Side-chain substitutions in a minibinder against a YdhG-like protein

Our target was a bacterial YdhG-like domain-containing protein, with this sequence: MIDEKVDQLLQELQITNPERYELVQAARNAIYSVVPNATERVMYGGFMFSGDAQFCGVFAYREHVSVEFGRGCDLPDPRGVLEGSGKLRRHIRLVSIADITGKFLEQYVDAAYRNSKLT

The starting minibinder had this sequence: MIVNGYRVKEVVKAKDEDDAMEKAQDFLDEKGDYDVLKVKLPQFPGYFVLLAENEKTGEAYIFLVRENQ

Every structure and binding outcome I describe came from computational prediction, and none was measured.

The first variant changed Leu28 to Val in the binder's first helix, where the leucine lay against the target's Tyr44. In silico, this raised affinity substantially over the starting design. Valine kept the Tyr44 contact, while the binder's Phe48 moved from target Arg62 to Tyr61 and the binder's Asp29 lost its hydrogen bond to Tyr44. Perhaps the shorter side chain let the binder settle differently around that ring. This variant became the parent, meaning the best design so far, on which further substitutions were made.

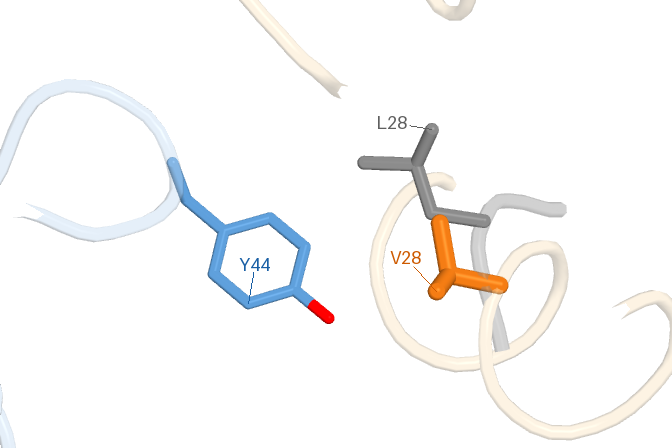
Leu28 to Val beside target Tyr44, with the old side chain in gray, the new one in orange and target residues in blue. Throughout, dashed lines are the polar contacts of just the one model drawn; a bond that most other predictions lack is treated as absent in the text.

Next came Asp16 to Glu, at a binder loop position with no lasting target contact. Predicted affinity was about the same as the parent's. The longer side chain reached target Arg93 and formed a salt bridge, but such a pairing may barely repay the cost of shedding water and holding a flexible chain still. The parent stayed.

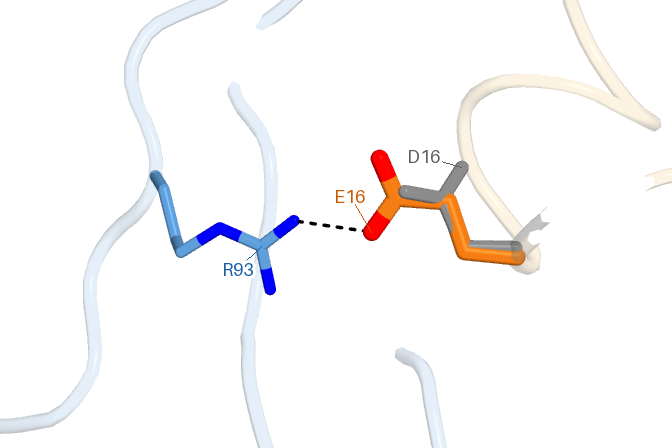
Asp16 to Glu, with target Arg93.

In the first helix, Asp18 to Thr replaced a residue that hydrogen-bonded to the target's His64 and Ser66, rested against His91 and paired with Arg93. The prediction was that this binder might well bind less avidly, and it was set aside. Threonine kept the His64 bond and touched Ser66 and His91, but the Ser66 hydrogen bond and the salt bridge disappeared. The binder's Met21, Val28 and Lys38 also lost contacts, and its Glu22 bonded to His91 while approaching the like charge of target Glu68. A hydroxyl was apparently a poor stand-in for the carboxylate.

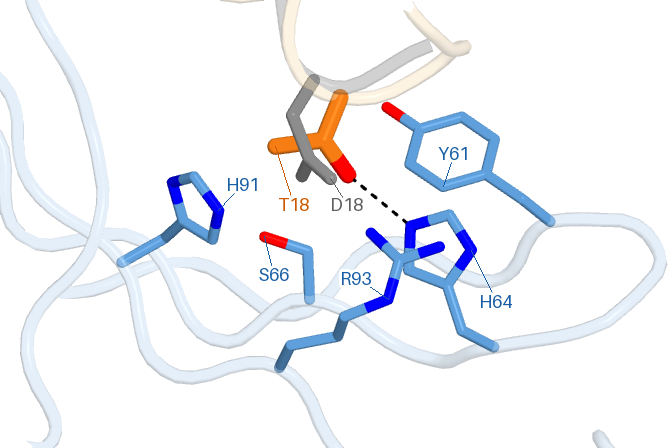
Asp18 to Thr among target Tyr61, His64, Ser66, His91 and Arg93.

One variant combined Glu17 to Val, Lys38 to Arg and Phe48 to Tyr. In the parent, Glu17 and Phe48 leaned on target Tyr61, and Lys38 hydrogen-bonded to the backbone of target Ala60. This binder was predicted to grip the target worse, and was dropped. Val17 and Tyr48 still met Tyr61, but Arg38 found no stable partner, and the binder's Met21 and Gln25 lost links to target Tyr61 and Arg89, respectively. The missing backbone bond was a plausible cause, though no substitution was tested alone.

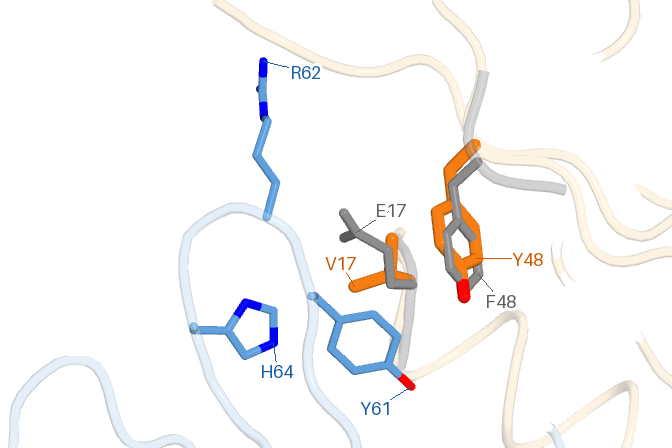
Glu17 to Val and Phe48 to Tyr, with target Tyr61, Arg62 and His64.

Glu22 to Asp shortened a helix side chain that had hydrogen-bonded to the backbone of target Gly86. In silico, affinity rose. Asp22 engaged target Arg89 through both a salt bridge and a backbone hydrogen bond, while the binder's Gln25 gave up its hydrogen bond to that arginine. Since the charge was unchanged, the gain probably came from where the shorter chain placed it. This variant became the parent.

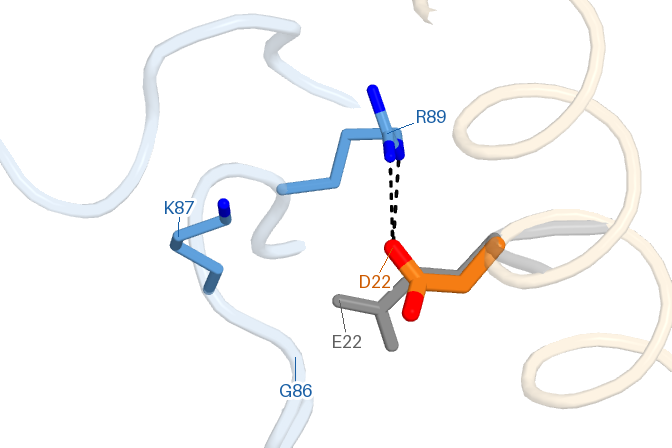
Glu22 to Asp, with target Gly86, Lys87 and Arg89.

Farther along the helix, Asp29 to Glu lengthened a residue that formed a salt bridge with target Arg89. Computed affinity was essentially maintained. Glutamate made the same bridge, suggesting that either length could deliver the charge from here. The parent kept its aspartate.

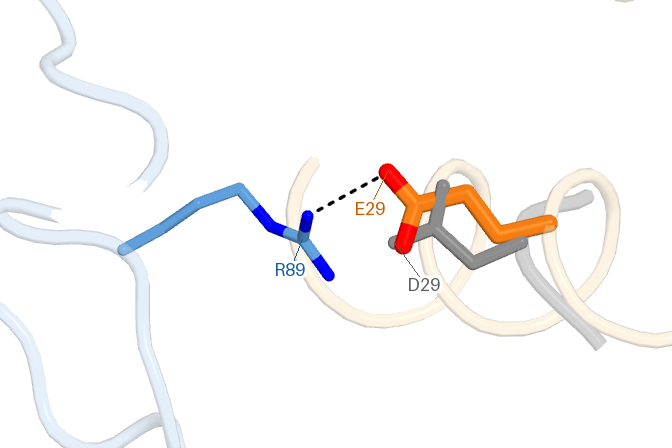
Asp29 to Glu beside target Arg89.

Gln69 to Val altered the binder's C-terminal residue, which only brushed target Arg62. By prediction, the binder might well bind just as before. Valine made no persistent contact, so there was presumably little to lose at this edge of the interface. The substitution was not carried forward.

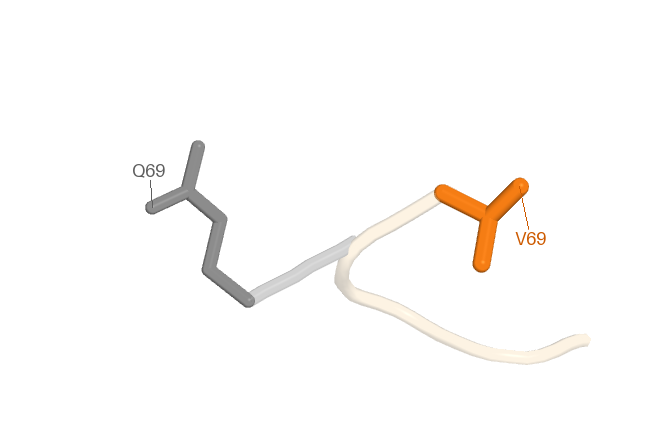
Gln69 to Val, with the old binder laid onto the new pose and no target residue near enough to draw.

On the binder's third strand, Leu50 to Met replaced a side chain that just grazed target Tyr44. This binder was predicted to grip the target far worse. Methionine made glancing contact with target Tyr61, and the binder's Phe48 came off that ring. The binder's Lys38 now touched Tyr61, and its Glu17 bonded to the backbone of target Arg62. Leucine may have helped position Phe48, although these shifts did not fully explain so large a loss. Leu50 stayed.

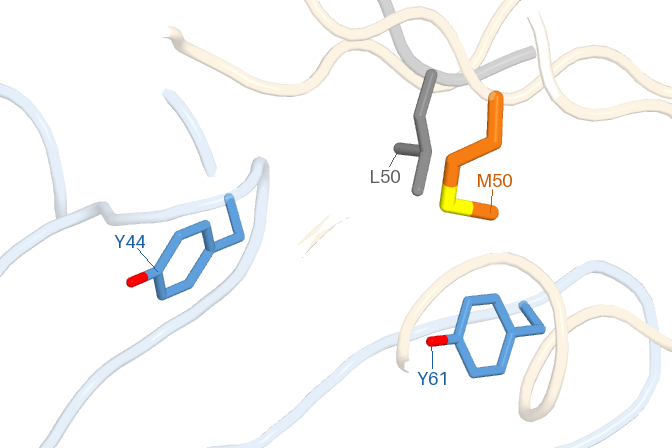
Leu50 to Met, with target Tyr44 and Tyr61.

Glu17 to Arg, Gln25 to Asn and Phe48 to Ala came together. The parent's Glu17 and Phe48 touched target Tyr61, while its Gln25 lay against target Tyr44 and Arg89 and hydrogen-bonded to Glu68. In silico, affinity fell sharply, and the parent stood. The variant could not be placed reliably on the target, so its contacts were unknown. A reversed charge, a shorter amide or a missing aromatic ring could each have contributed.

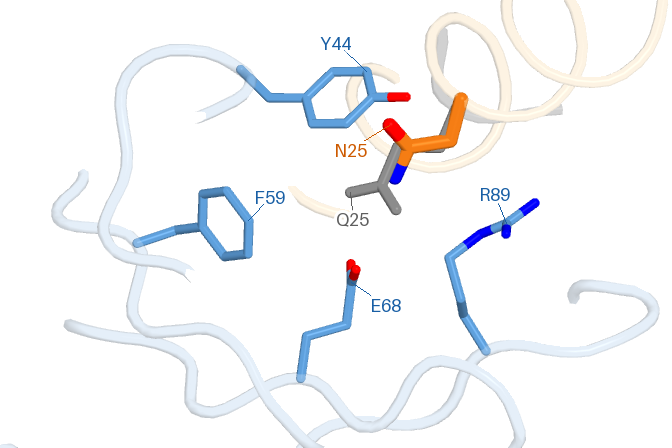
Gln25 to Asn, with the variant laid onto the parent's pose near target Tyr44, Phe59, Glu68 and Arg89.

Asp18 to Thr then came up again, in the parent carrying Asp22. Here Asp18 hydrogen-bonded to target His64 and Ser66 and rested on His91. Predicted affinity worsened greatly, so aspartate remained. Threonine again lost the Ser66 hydrogen bond. The binder's Met21 left target Tyr61 and its Asp22 let go of target Arg89, although its Asp16 gained a salt bridge with target Arg93. Notice that Asp18 had no Arg93 bridge to lose this time. The likelier common cause was altered hydrogen bonding that unsettled the neighboring helix contacts.

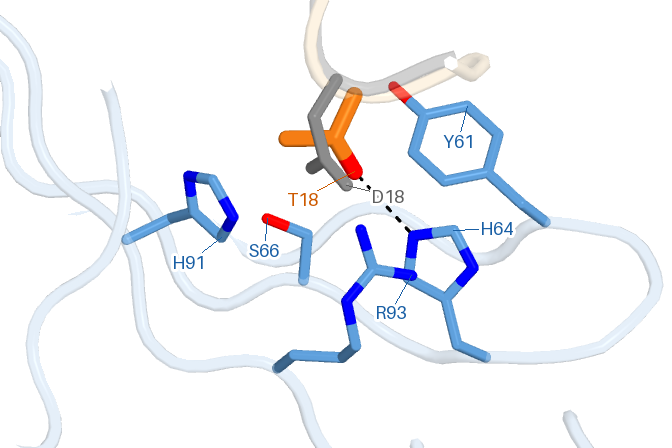
Asp18 to Thr, shown with target Tyr61, His64, Ser66, His91 and Arg93.

Asp26 to Tyr exchanged another of the helix's salt-bridge partners for target Arg89. The prediction was that this binder might well bind far less avidly, and it was not kept. No trustworthy bound arrangement emerged. My inference is that a bulky, neutral ring could not replace a small acid beside that arginine.

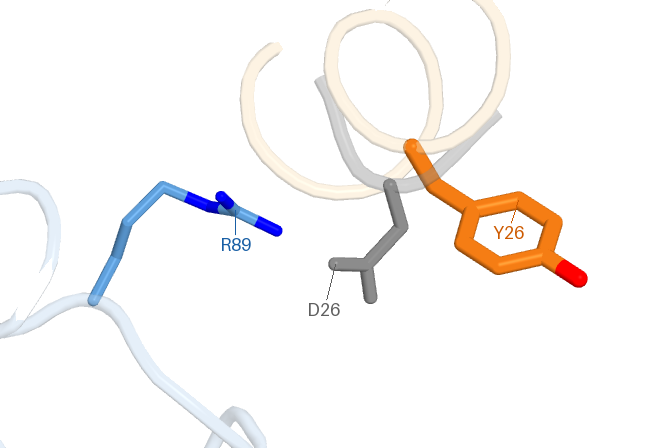
Asp26 to Tyr, with the variant laid onto the parent's pose beside target Arg89.

Another variant combined Gln25 to Tyr, Asp26 to Pro and Glu67 to Val. Gln25 had contacted target Tyr44, Glu68 and Arg89, Asp26 had paired with Arg89, and Glu67, in a loop, had skimmed target Arg62. This binder was expected to grip far worse, leaving the parent in place. Its position on the target was uncertain. Proline removed a charge and tends to disrupt helices, but I cannot separate its effect from those of its companions.

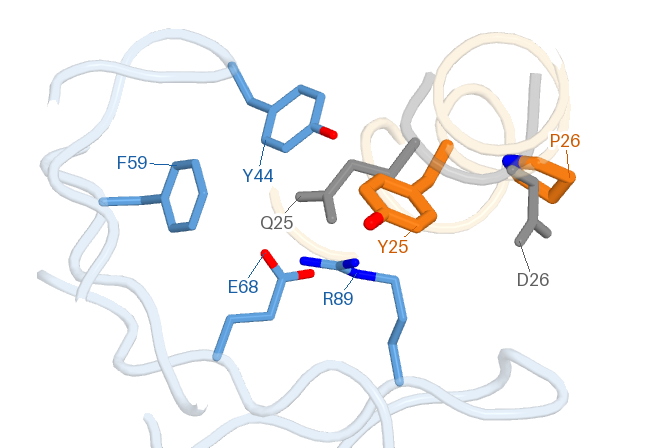
Gln25 to Tyr and Asp26 to Pro, with target Tyr44, Phe59, Glu68 and Arg89.

Glu17 to Arg, Asp18 to Asn and Asp26 to Glu all lay in the first helix. On the target, Glu17 had touched Tyr61, Asp18 had engaged His64, Ser66 and His91, and Asp26 had bridged to Arg89. In silico, affinity dropped steeply, and the variant was discarded. There was no dependable model of its complex. Making the helix less negative may have suited this arginine-rich surface poorly, though no single substitution could be blamed.

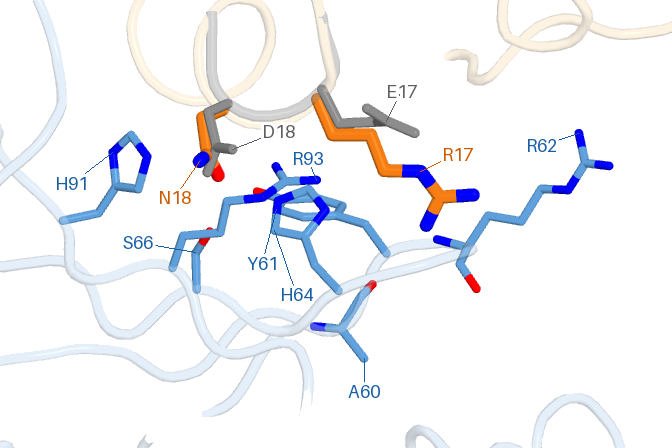
Asp18 to Asn and Glu17 to Arg, with the variant laid onto the parent's pose near target Tyr61, Arg62, His64, Ser66, His91 and Arg93.

Then came Asp16 to Ser, Asp29 to Glu and Asp33 to Gly. The binder's loop residues Asp16 and Asp33 had no regular target partner, while Asp29 paired with target Arg89. Predicted affinity improved, and all three substitutions passed into the new parent. Glu29 kept the salt bridge, and neither Ser16 nor Gly33 made a lasting contact, so the contacts did not explain the gain. Because Asp29 to Glu alone had been neutral, the loop changes or the combination may have mattered.

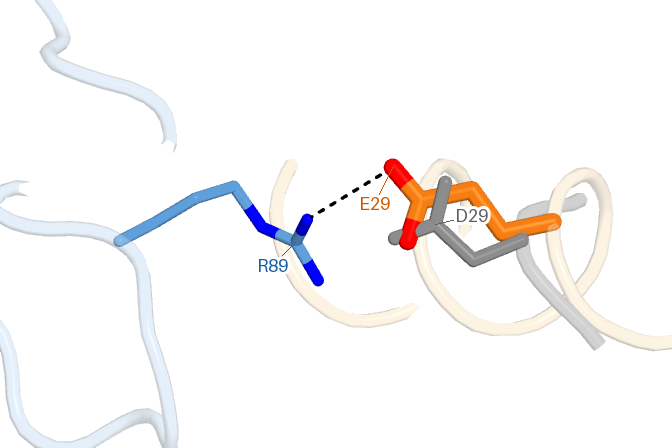
Asp29 to Glu, shown with target Arg89.

Glu29 to Leu put a hydrocarbon side chain where the parent had that salt bridge to target Arg89. By prediction, this binder might well bind much less avidly, so glutamate stayed. The binding geometry could not be established. Since both aspartate and glutamate had served here, negative charge was probably what the position needed.

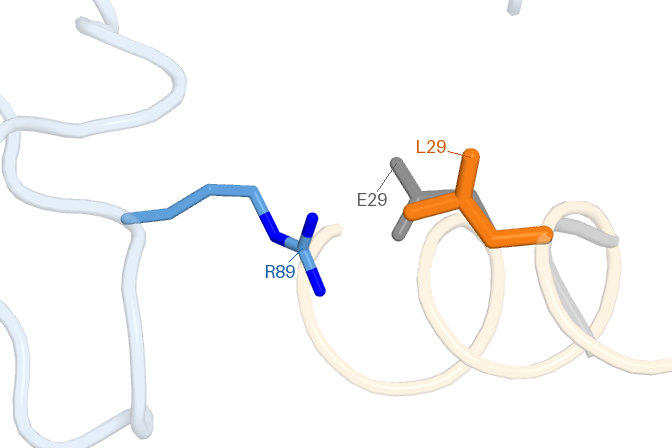
Glu29 to Leu, with the variant laid onto the parent's pose beside target Arg89.

Met21 to Lys changed a helix residue nestled against the target's Tyr44, Phe59 and Tyr61. This binder was predicted to grip the target worse, and was not retained. Lysine still touched Tyr44 and Phe59 and gained a salt bridge with target Glu68, but it lost Tyr61 and brought its charge near target Arg89. Among other shifts, the binder's Gln25 lost its bond to Glu68, its Asp18 lost its bond to target His91, and its Asp22 approached the like charge of Glu68. Repulsion and lost contacts probably outweighed the new bridge.

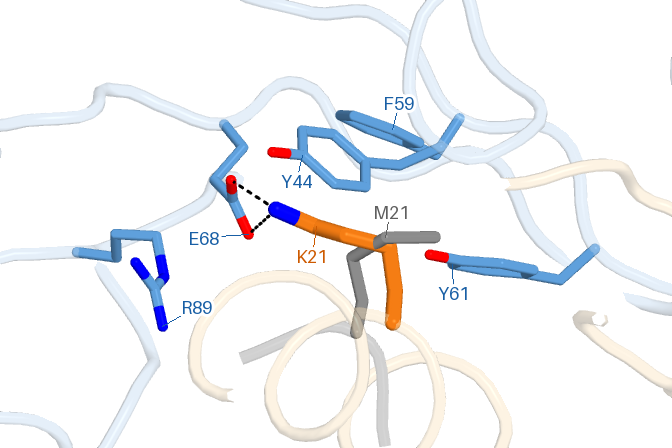
Met21 to Lys among target Tyr44, Phe59, Tyr61, Glu68 and Arg89.

Met21 to Phe placed a ring where methionine had met those same aromatic target residues. In silico, affinity fell a long way, and methionine stayed. No bound structure could be assigned with confidence. Taken with the lysine result, this suggested that the site favored a side chain both nonpolar and flexible, and that a rigid ring fitted badly.

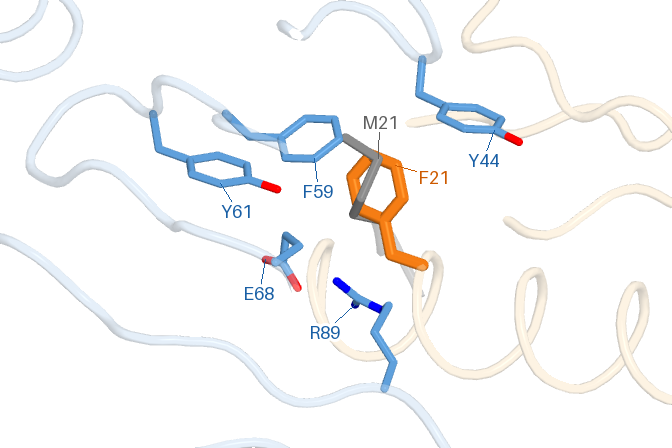
Met21 to Phe among target Tyr44, Phe59, Tyr61, Glu68 and Arg89.

The best design overall therefore carried Leu28 to Val, Glu22 to Asp, Asp16 to Ser, Asp29 to Glu and Asp33 to Gly. Its interface was modelled with confidence, and it was predicted to bind far better than the start.

Its sequence was: MIVNGYRVKEVVKAKSEDDAMDKAQDFVEEKGGYDVLKVKLPQFPGYFVLLAENEKTGEAYIFLVRENQ

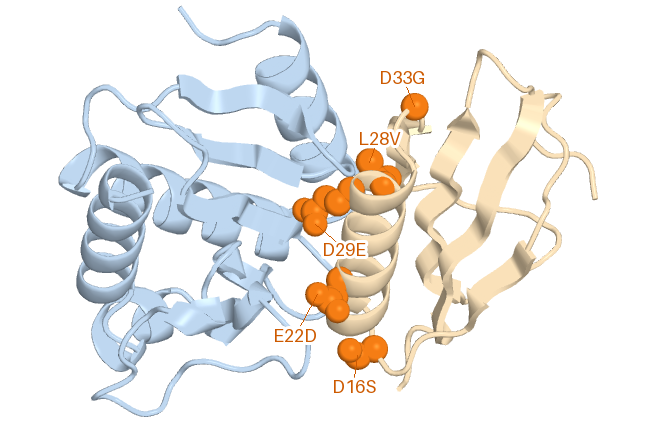
The whole final complex, with the target in pale blue, the binder in pale orange and side chains that differ from the start as orange spheres.

So what did this target want from a binder? The predictions favored an acidic helix, with Asp22, Asp26 and either acid at position 29 gathered around target Arg89, and with Asp18 bonding to the target's His64, Ser66 and His91. They favored flexible, nonpolar Met21 against the target's aromatic patch, and compact Val28 against target Tyr44. In the final model, the binder's Gln25 and Val36 also met Tyr44, its Glu17 and Phe48 met target Tyr61, and its Lys38 held the backbone of target Ala60, though none of these was tested alone.

The predictions were indifferent to valine at the binder's C-terminus and to an added salt bridge from its position 16. They argued against removing the binder's acids at 18, 26 or 29, putting lysine or phenylalanine at 21, or exchanging Leu50 for methionine, however little of the target that leucine touched.